Shaping a minibinder against a TIGR00725 family protein

The target is a TIGR00725 family protein, or possibly one domain of it: MKLKIGVMGSANKKQSSHYSEIAYRLGSAIARHDCITITGACPGLPLAAANGAKDEGGLVVGISPALSLWEHINKYHSPAEHHDILIFTGSGLMGREVVNIRSSDIVIVVGGRSGTLGEFSIAYDEGKLIGALLGTDGITSEISNLVTLIKKRTGAKIIYDNDPDNLVERLIHYYGKKHHRRPSCFHEEG

The starting design is a 64-residue minibinder: GLYIVYIKLPNGKWEKVREIFDDDIKFSIEVEIYINLSGSDKPKKHNLTIDFFKDNSIDFDLSR

Predicted structure:
């Protein structure tokens, strides 16, 4: 079974080419490590990662808050390119985030604003293995400070790196040694 | 919940392949997808098993 890596990040359509290129390299790295890329089927940095994964021959799955392809395009103004599969939940934005994170073995956050912060919070409280791709601005640049303020032990592990290839490699390595497919409510106790 | 699954065809168009109605435990489907793997220039048909779990997680198993 292939690992599933969820890419959560800024859905802002106006991204600098610099941040988009970093996200693209992240998607390429996910595919090169024979992992499935999961996105929220949204524009911005997750779409750039989908593009990079597809260019590397990876499988890309989008999980949409919409009820249908028509609603996805016309109501949510969401893209369909660079994905092999679209799954429509009809759950709305926040309900889709739960499906996305629970379907992911590893969650990577990239840039982002309030939506990405929400996705991070769910991943953190569910004890996920999380990658924070530094150098992408937004809430991702503040995650280490936020975790310090939260002071809550959830079993989540966060790996920080500014290099997409190194980040993916470190996450996969850590997953193989420490993180297993577990119910989100459990903590590993040593 | 209800999920609707679309796949991307070789001609670039989207095709609805399944509607998933609520079930008590687990629901699995098999779909044929068309993807480029391992540096191929052309998409090839692959069978994918998609598992829908009661806890709102979805799993994907790509057969050879």

The binder's first strand lies along the target's Asp84 to Phe88, joined to it by backbone hydrogen bonds from Ile4, Tyr6 and Lys8. Nearby, the binder's Trp14 rests among the target's Leu69, Ala80 and His83 to Leu86, while its fifth strand meets the target's Lys4, Ile87 and Arg102.

All structures here are computed, and each effect on binding comes from scoring a modelled interface, with no experiment behind it. Every round makes substitutions in the working design, the best binder so far.

Round 1. What follows from changing asparagine 36 to isoleucine and aspartate 59 to glutamate?

Prediction: Computed binding goes down sharply. Asp59 forms a salt bridge with the target's Lys4, but Glu59 lies against the target's His180 in a repositioned binder, and Ile36 finds no lasting partner. Glutamate keeps the charge, so its extra length may be a problem, though either substitution could be responsible.

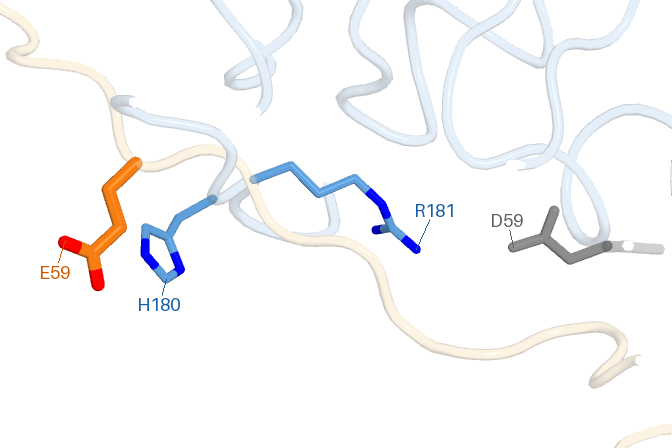
Aspartate 59 to glutamate in overlaid binders, with the old side chain gray, the new one orange and the target's His180 and Arg181 blue. These views use one predicted model apiece and draw its polar contacts as dashes; the discussion ignores those that don't recur across predictions.

Round 2. What about leucine 2 to glutamate, tyrosine 3 to tryptophan, asparagine 36 to phenylalanine and aspartate 55 to leucine?

Prediction: Predicted binding is far weaker, and the binder cannot be placed reliably. Tyr3 originally covers the target's Ile87 and Thr89, and Asp55's backbone bonds to the target's Arg102. Disturbing either might matter, but no cause can be singled out.

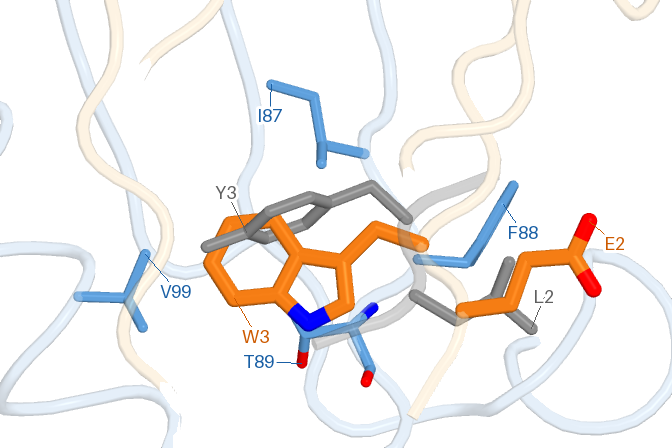
Tyrosine 3 to tryptophan and leucine 2 to glutamate, with the target's Ile87, Phe88, Thr89 and Val99.

Round 3. How does the first strand take leucine 2 to histidine, isoleucine 4 to valine and isoleucine 7 to leucine?

Prediction: The design is predicted to bind better, and all three carry forward. Ile7 only grazes the target's Asp84, whereas Leu7 settles against the target's Ile85, a plausible hydrophobic gain. Val4 preserves the backbone bond and side-chain contact with the target's Phe88, and position 2 stays peripheral.

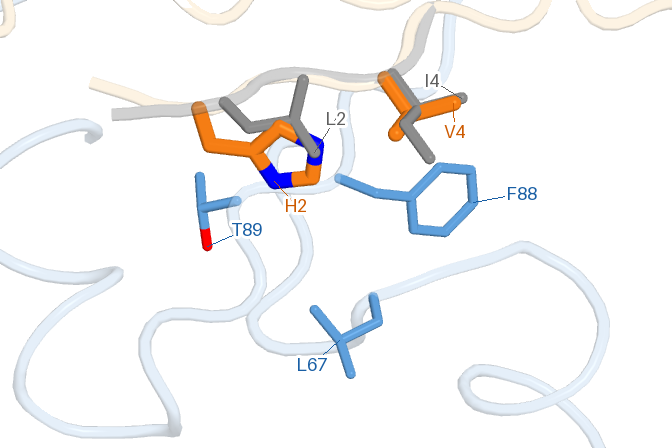
Isoleucine 4 to valine and leucine 2 to histidine, with the target's Leu67, Phe88 and Thr89.

Round 4. What comes of leucine 37 to tyrosine and isoleucine 58 to histidine?

Prediction: Predicted affinity is much lower. Ile58 nestles against the target's Ile87 and Val99 while its backbone bonds to the target's Lys4 and Ser103. His58 loses all of this as the binder moves, suggesting that a polar ring suits that hydrophobic spot poorly. Position 37 makes only glancing contact either way.

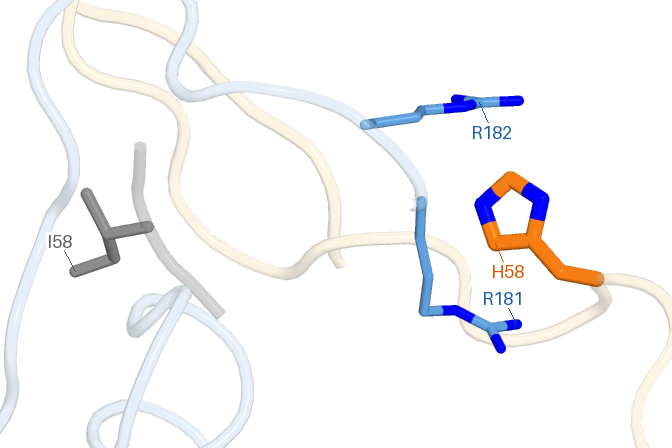
Isoleucine 58 to histidine in overlaid binders, with the target's Arg181 and Arg182.

Round 5. What happens with leucine 7 to glutamine, lysine 8 to methionine and leucine 48 to alanine?

Prediction: Computed binding goes down steeply, with no dependable placement. Leu7 and, faintly, Leu48 touch the target's Ile85, so making one polar and shrinking the other may uncover it. Methionine also removes Lys8's positive charge beside the target's Asp84.

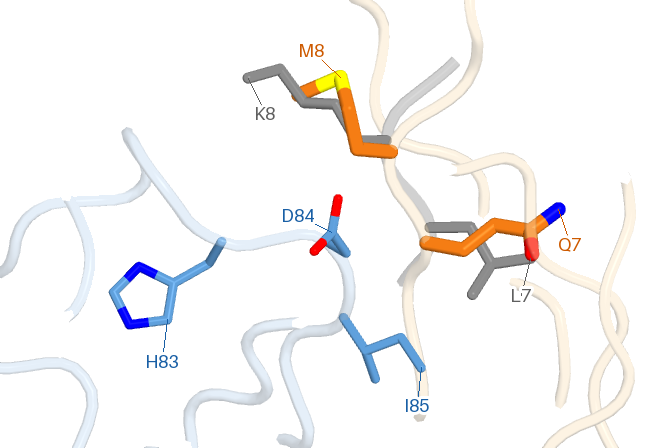
Lysine 8 to methionine and leucine 7 to glutamine, with the target's His83, Asp84 and Ile85.

Round 6. How do isoleucine 25 to aspartate and isoleucine 35 to valine fare?

Prediction: Predicted binding is stronger, and both join the working design. Val35 still touches the target's Asp84, and the binder's Leu37 now reaches the target's Leu59, perhaps because the smaller valine leaves room. Loop position 25 stays off the interface, so contacts do not explain any part it plays.

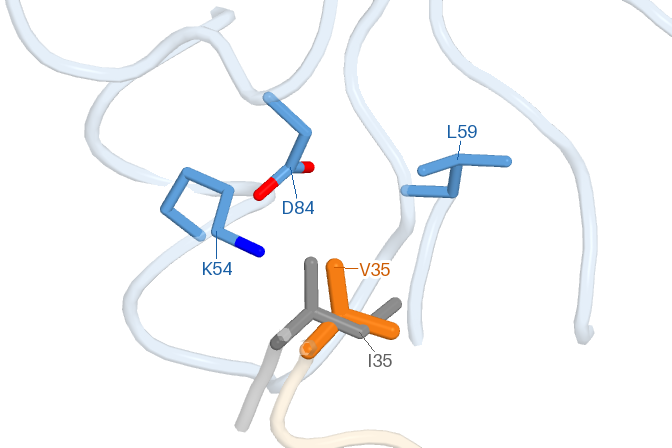
Isoleucine 35 to valine, with the target's Lys54, Leu59 and Asp84.

Round 7. What results from tyrosine 6 to serine, isoleucine 33 to lysine and aspartate 55 to proline?

Prediction: This variant is predicted to bind far worse. Ser6 keeps the backbone bond to the target's Leu86 but lacks the ring that covered the target's Leu69 and Phe88. Pro55 loses the bond to the target's Arg102, Lys33 makes no stable contact, and the binder shifts. Strand pairing alone seems insufficient.

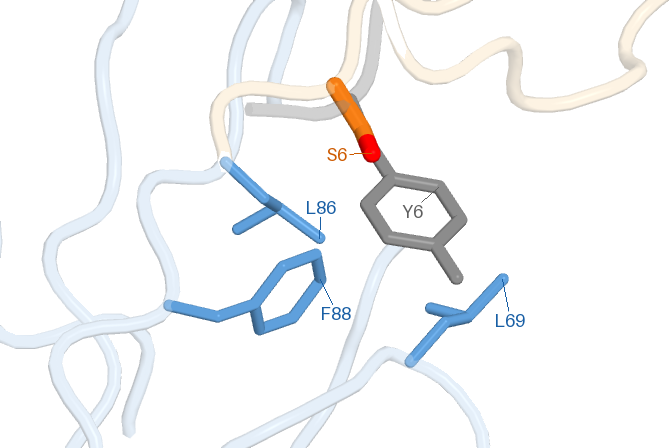
Tyrosine 6 to serine, with the target's Leu69, Leu86 and Phe88.

Round 8. What about valine 4 to isoleucine, tryptophan 14 to tyrosine, valine 35 to isoleucine and isoleucine 58 to leucine?

Prediction: Predicted affinity is lower. Tyr14 adds hydrogen bonds to the target's backbone at Ala80 and His83, but gives up Trp14's contact with Leu69, Asp84 and Ile85. The broader ring may be worth more than those bonds. The other three positions keep their partners, although the binder's Phe52 leaves the target's Ile87.

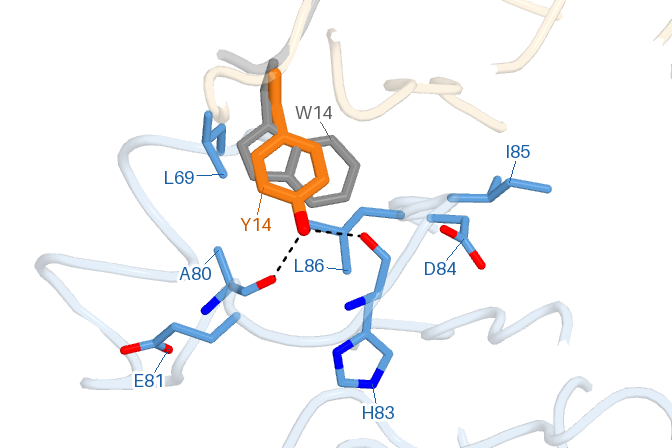
Tryptophan 14 to tyrosine, with target residues including Leu69, Ala80, His83 and Leu86.

Round 9. What follows from arginine 18 to alanine and asparagine 56 to serine?

Prediction: Computed binding goes down heavily. Arg18 has no regular target partner and Asn56 only skims the target's helix around Arg102, yet the binder moves and its Val35, Leu37 and Phe52 lose their holds. The old contacts do not explain why.

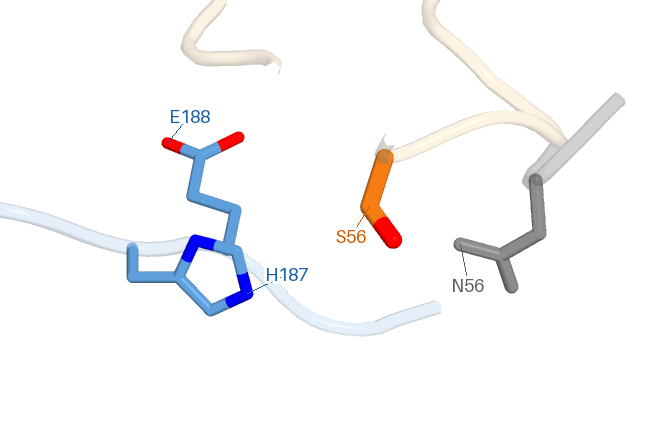
Asparagine 56 to serine in overlaid binders, with the target's His187 and Glu188.

Round 10. How about asparagine 36 to alanine, serine 38 to glycine, asparagine 56 to serine and leucine 62 to isoleucine?

Prediction: Computed binding goes up, and all four are kept. Where Ser38 merely brushes the target's Gly57, Gly38 forms a backbone hydrogen bond with it, possibly helped by a more flexible loop. The binder's Ile33 and Leu48 close onto the target's Ile85, while Ile62 retains contact with the target's Lys2 and Leu59. Ser56 is tolerated here, which points toward losing Arg18 as the trouble in round 9.

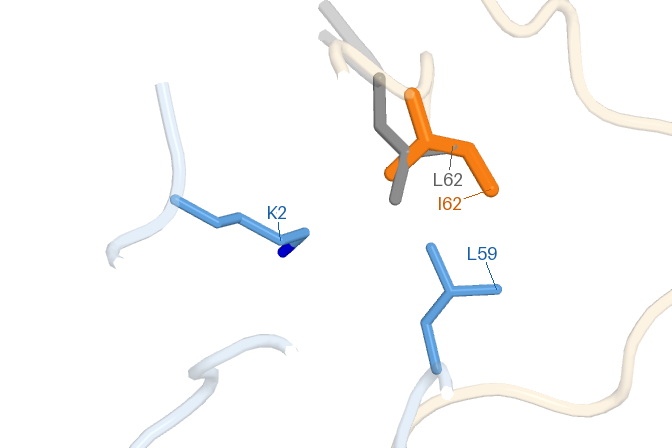
Leucine 62 to isoleucine, with the target's Lys2 and Leu59.

Round 11. What comes of valine 4 to threonine, leucine 7 to proline, serine 56 to tryptophan and isoleucine 58 to asparagine?

Prediction: Predicted binding is much weaker. Thr4 keeps only its backbone bond to the target's Phe88, Pro7 slackens the hold on the target's Ile85, and Asn58 loses its partners. The binder shifts, with Trp56 against the target's Arg182 and Pro183. Lost hydrophobic contact is a likely factor, and proline generally disrupts strands.

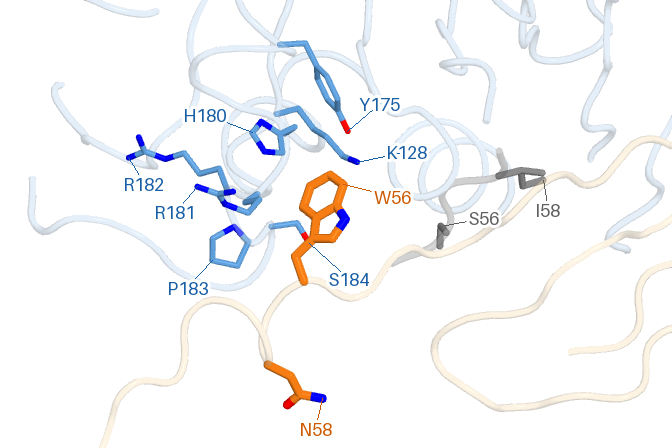
Isoleucine 58 to asparagine and serine 56 to tryptophan in overlaid binders, with target residues including His180 to Ser184.

Round 12. What do serine 40 to alanine and lysine 45 to proline do?

Prediction: Computed binding is essentially unchanged, so neither is adopted. Neither position engages the target before or after, which probably explains why even proline is tolerated.

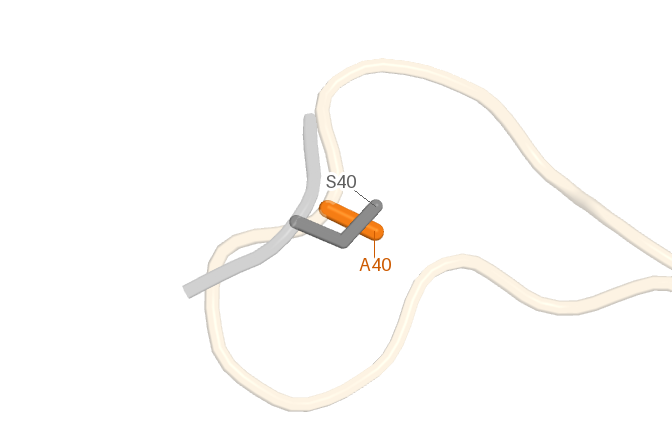
Serine 40 to alanine, with no target residue near enough to draw.

Round 13. What about phenylalanine 21 to lysine, lysine 26 to tyrosine and proline 43 to leucine?

Prediction: Predicted affinity stays about level, and the working design stands. All three lie outside the interface. The binder's Phe60 and Asp61 pick up the target's Ile85 and Met1, respectively, without evident benefit.

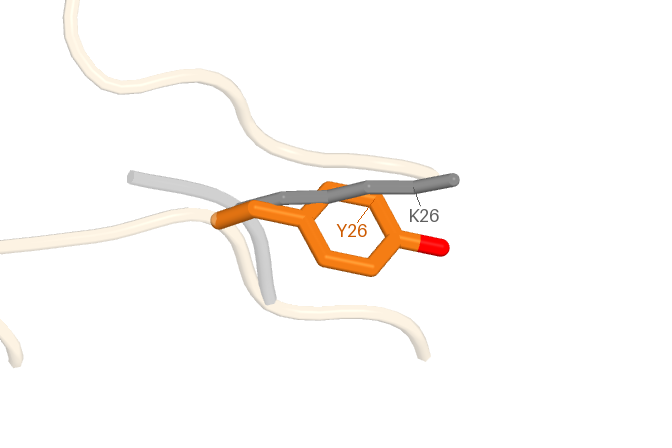
Lysine 26 to tyrosine, with no target residue in range.

Round 14. How do serine 40 to alanine, threonine 49 to serine and phenylalanine 53 to tyrosine fare?

Prediction: The variant is predicted to bind about as well and is not kept. These are mild substitutions, and none of the old or new side chains holds the target.

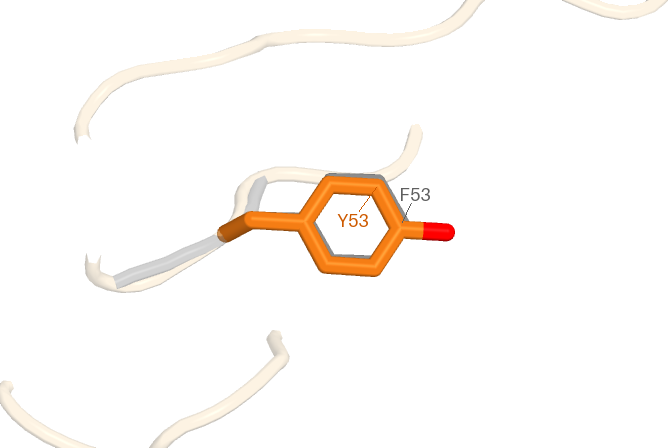
Phenylalanine 53 to tyrosine, with no target residue close by.

Round 15. What happens with tyrosine 3 to valine and glycine 38 to tyrosine?

Prediction: Predicted affinity is far lower. Val3 gives up Tyr3's contact with the target's Thr89 and only grazes Ile87, presumably being too short. Tyr38 keeps the backbone bond to the target's Gly57 and adds contact with its Lys2, but the binder's Ile33 leaves the target's Ile85. Either substitution may contribute.

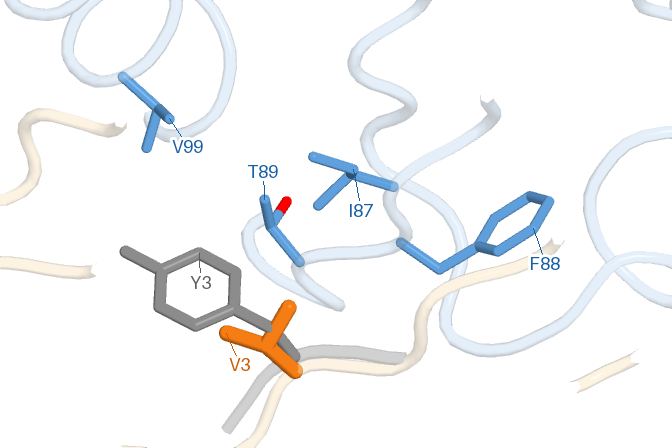
Tyrosine 3 to valine, with the target's Ile87, Phe88, Thr89 and Val99.

Round 16. What results from tryptophan 14 to lysine, aspartate 55 to glutamate, aspartate 59 to tryptophan and phenylalanine 60 to alanine?

Prediction: Computed binding goes down drastically, leaving no trustworthy arrangement. The substitutions remove Trp14's broad ring, Asp59's charge opposite the target's Lys4, and Phe60's cover over the target's Val61 and Ile87, while also altering the residue bonded to its Arg102. Their shares cannot be separated.

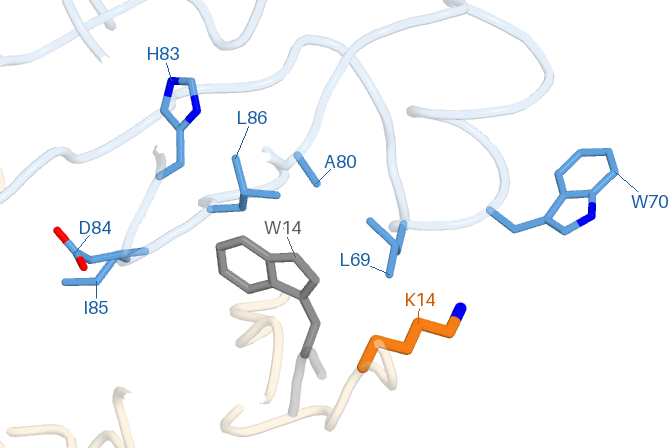
Tryptophan 14 to lysine, with target residues including Leu69, Ala80 and His83 to Leu86.

The best design combines the substitutions of rounds 3, 6 and 10. It is predicted to bind far better than the start, with a confidently modelled interface: GHYVVYLKLPNGKWEKVREIFDDDDKFSIEVEIYVALGGSDKPKKHNLTIDFFKDSSIDFDISR

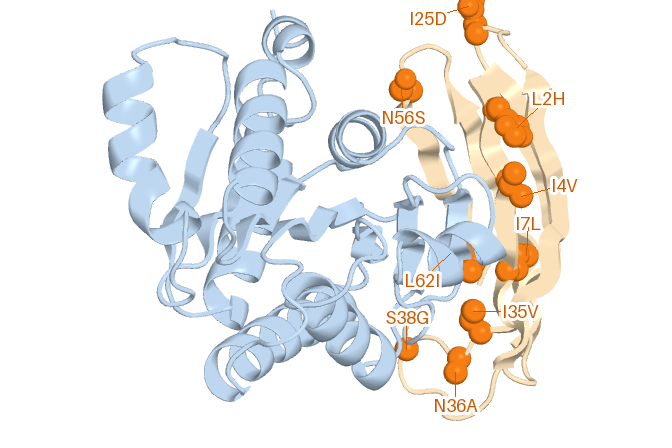
The final complex, with the target pale blue, the binder pale orange and side chains that differ from the start as orange spheres.

Because substitutions came in groups, preferences at single positions remain inferences. The predictions favor a binder strand paired through positions 4, 6 and 8 with the target's Phe88, Leu86 and Asp84, flanked by large aromatics: Tyr3 over the target's Ile87 and Thr89, Tyr6 over Leu69 and Phe88, and Trp14 between Leu69 and the Ala80 to Leu86 stretch.

They also favor aliphatic binder side chains at 7, 33 and 48 around the target's Ile85, and the binder's Phe52, Ile58 and Phe60 around its Ile87. The binder's Asp59 supplies a negative charge for the target's Lys4, and Asp55 a backbone bond to its Arg102. Compact residues at binder positions 35, 36 and 38 appear to suit the target's Gly57 and Leu59 edge.

The predictions argue against shrinking the interface aromatics, putting polar residues at binder positions 7 or 58, or replacing Asp59 and possibly Arg18. The remote substitutions tried at 21, 26, 40, 43, 45, 49 and 53 offer no computed gain.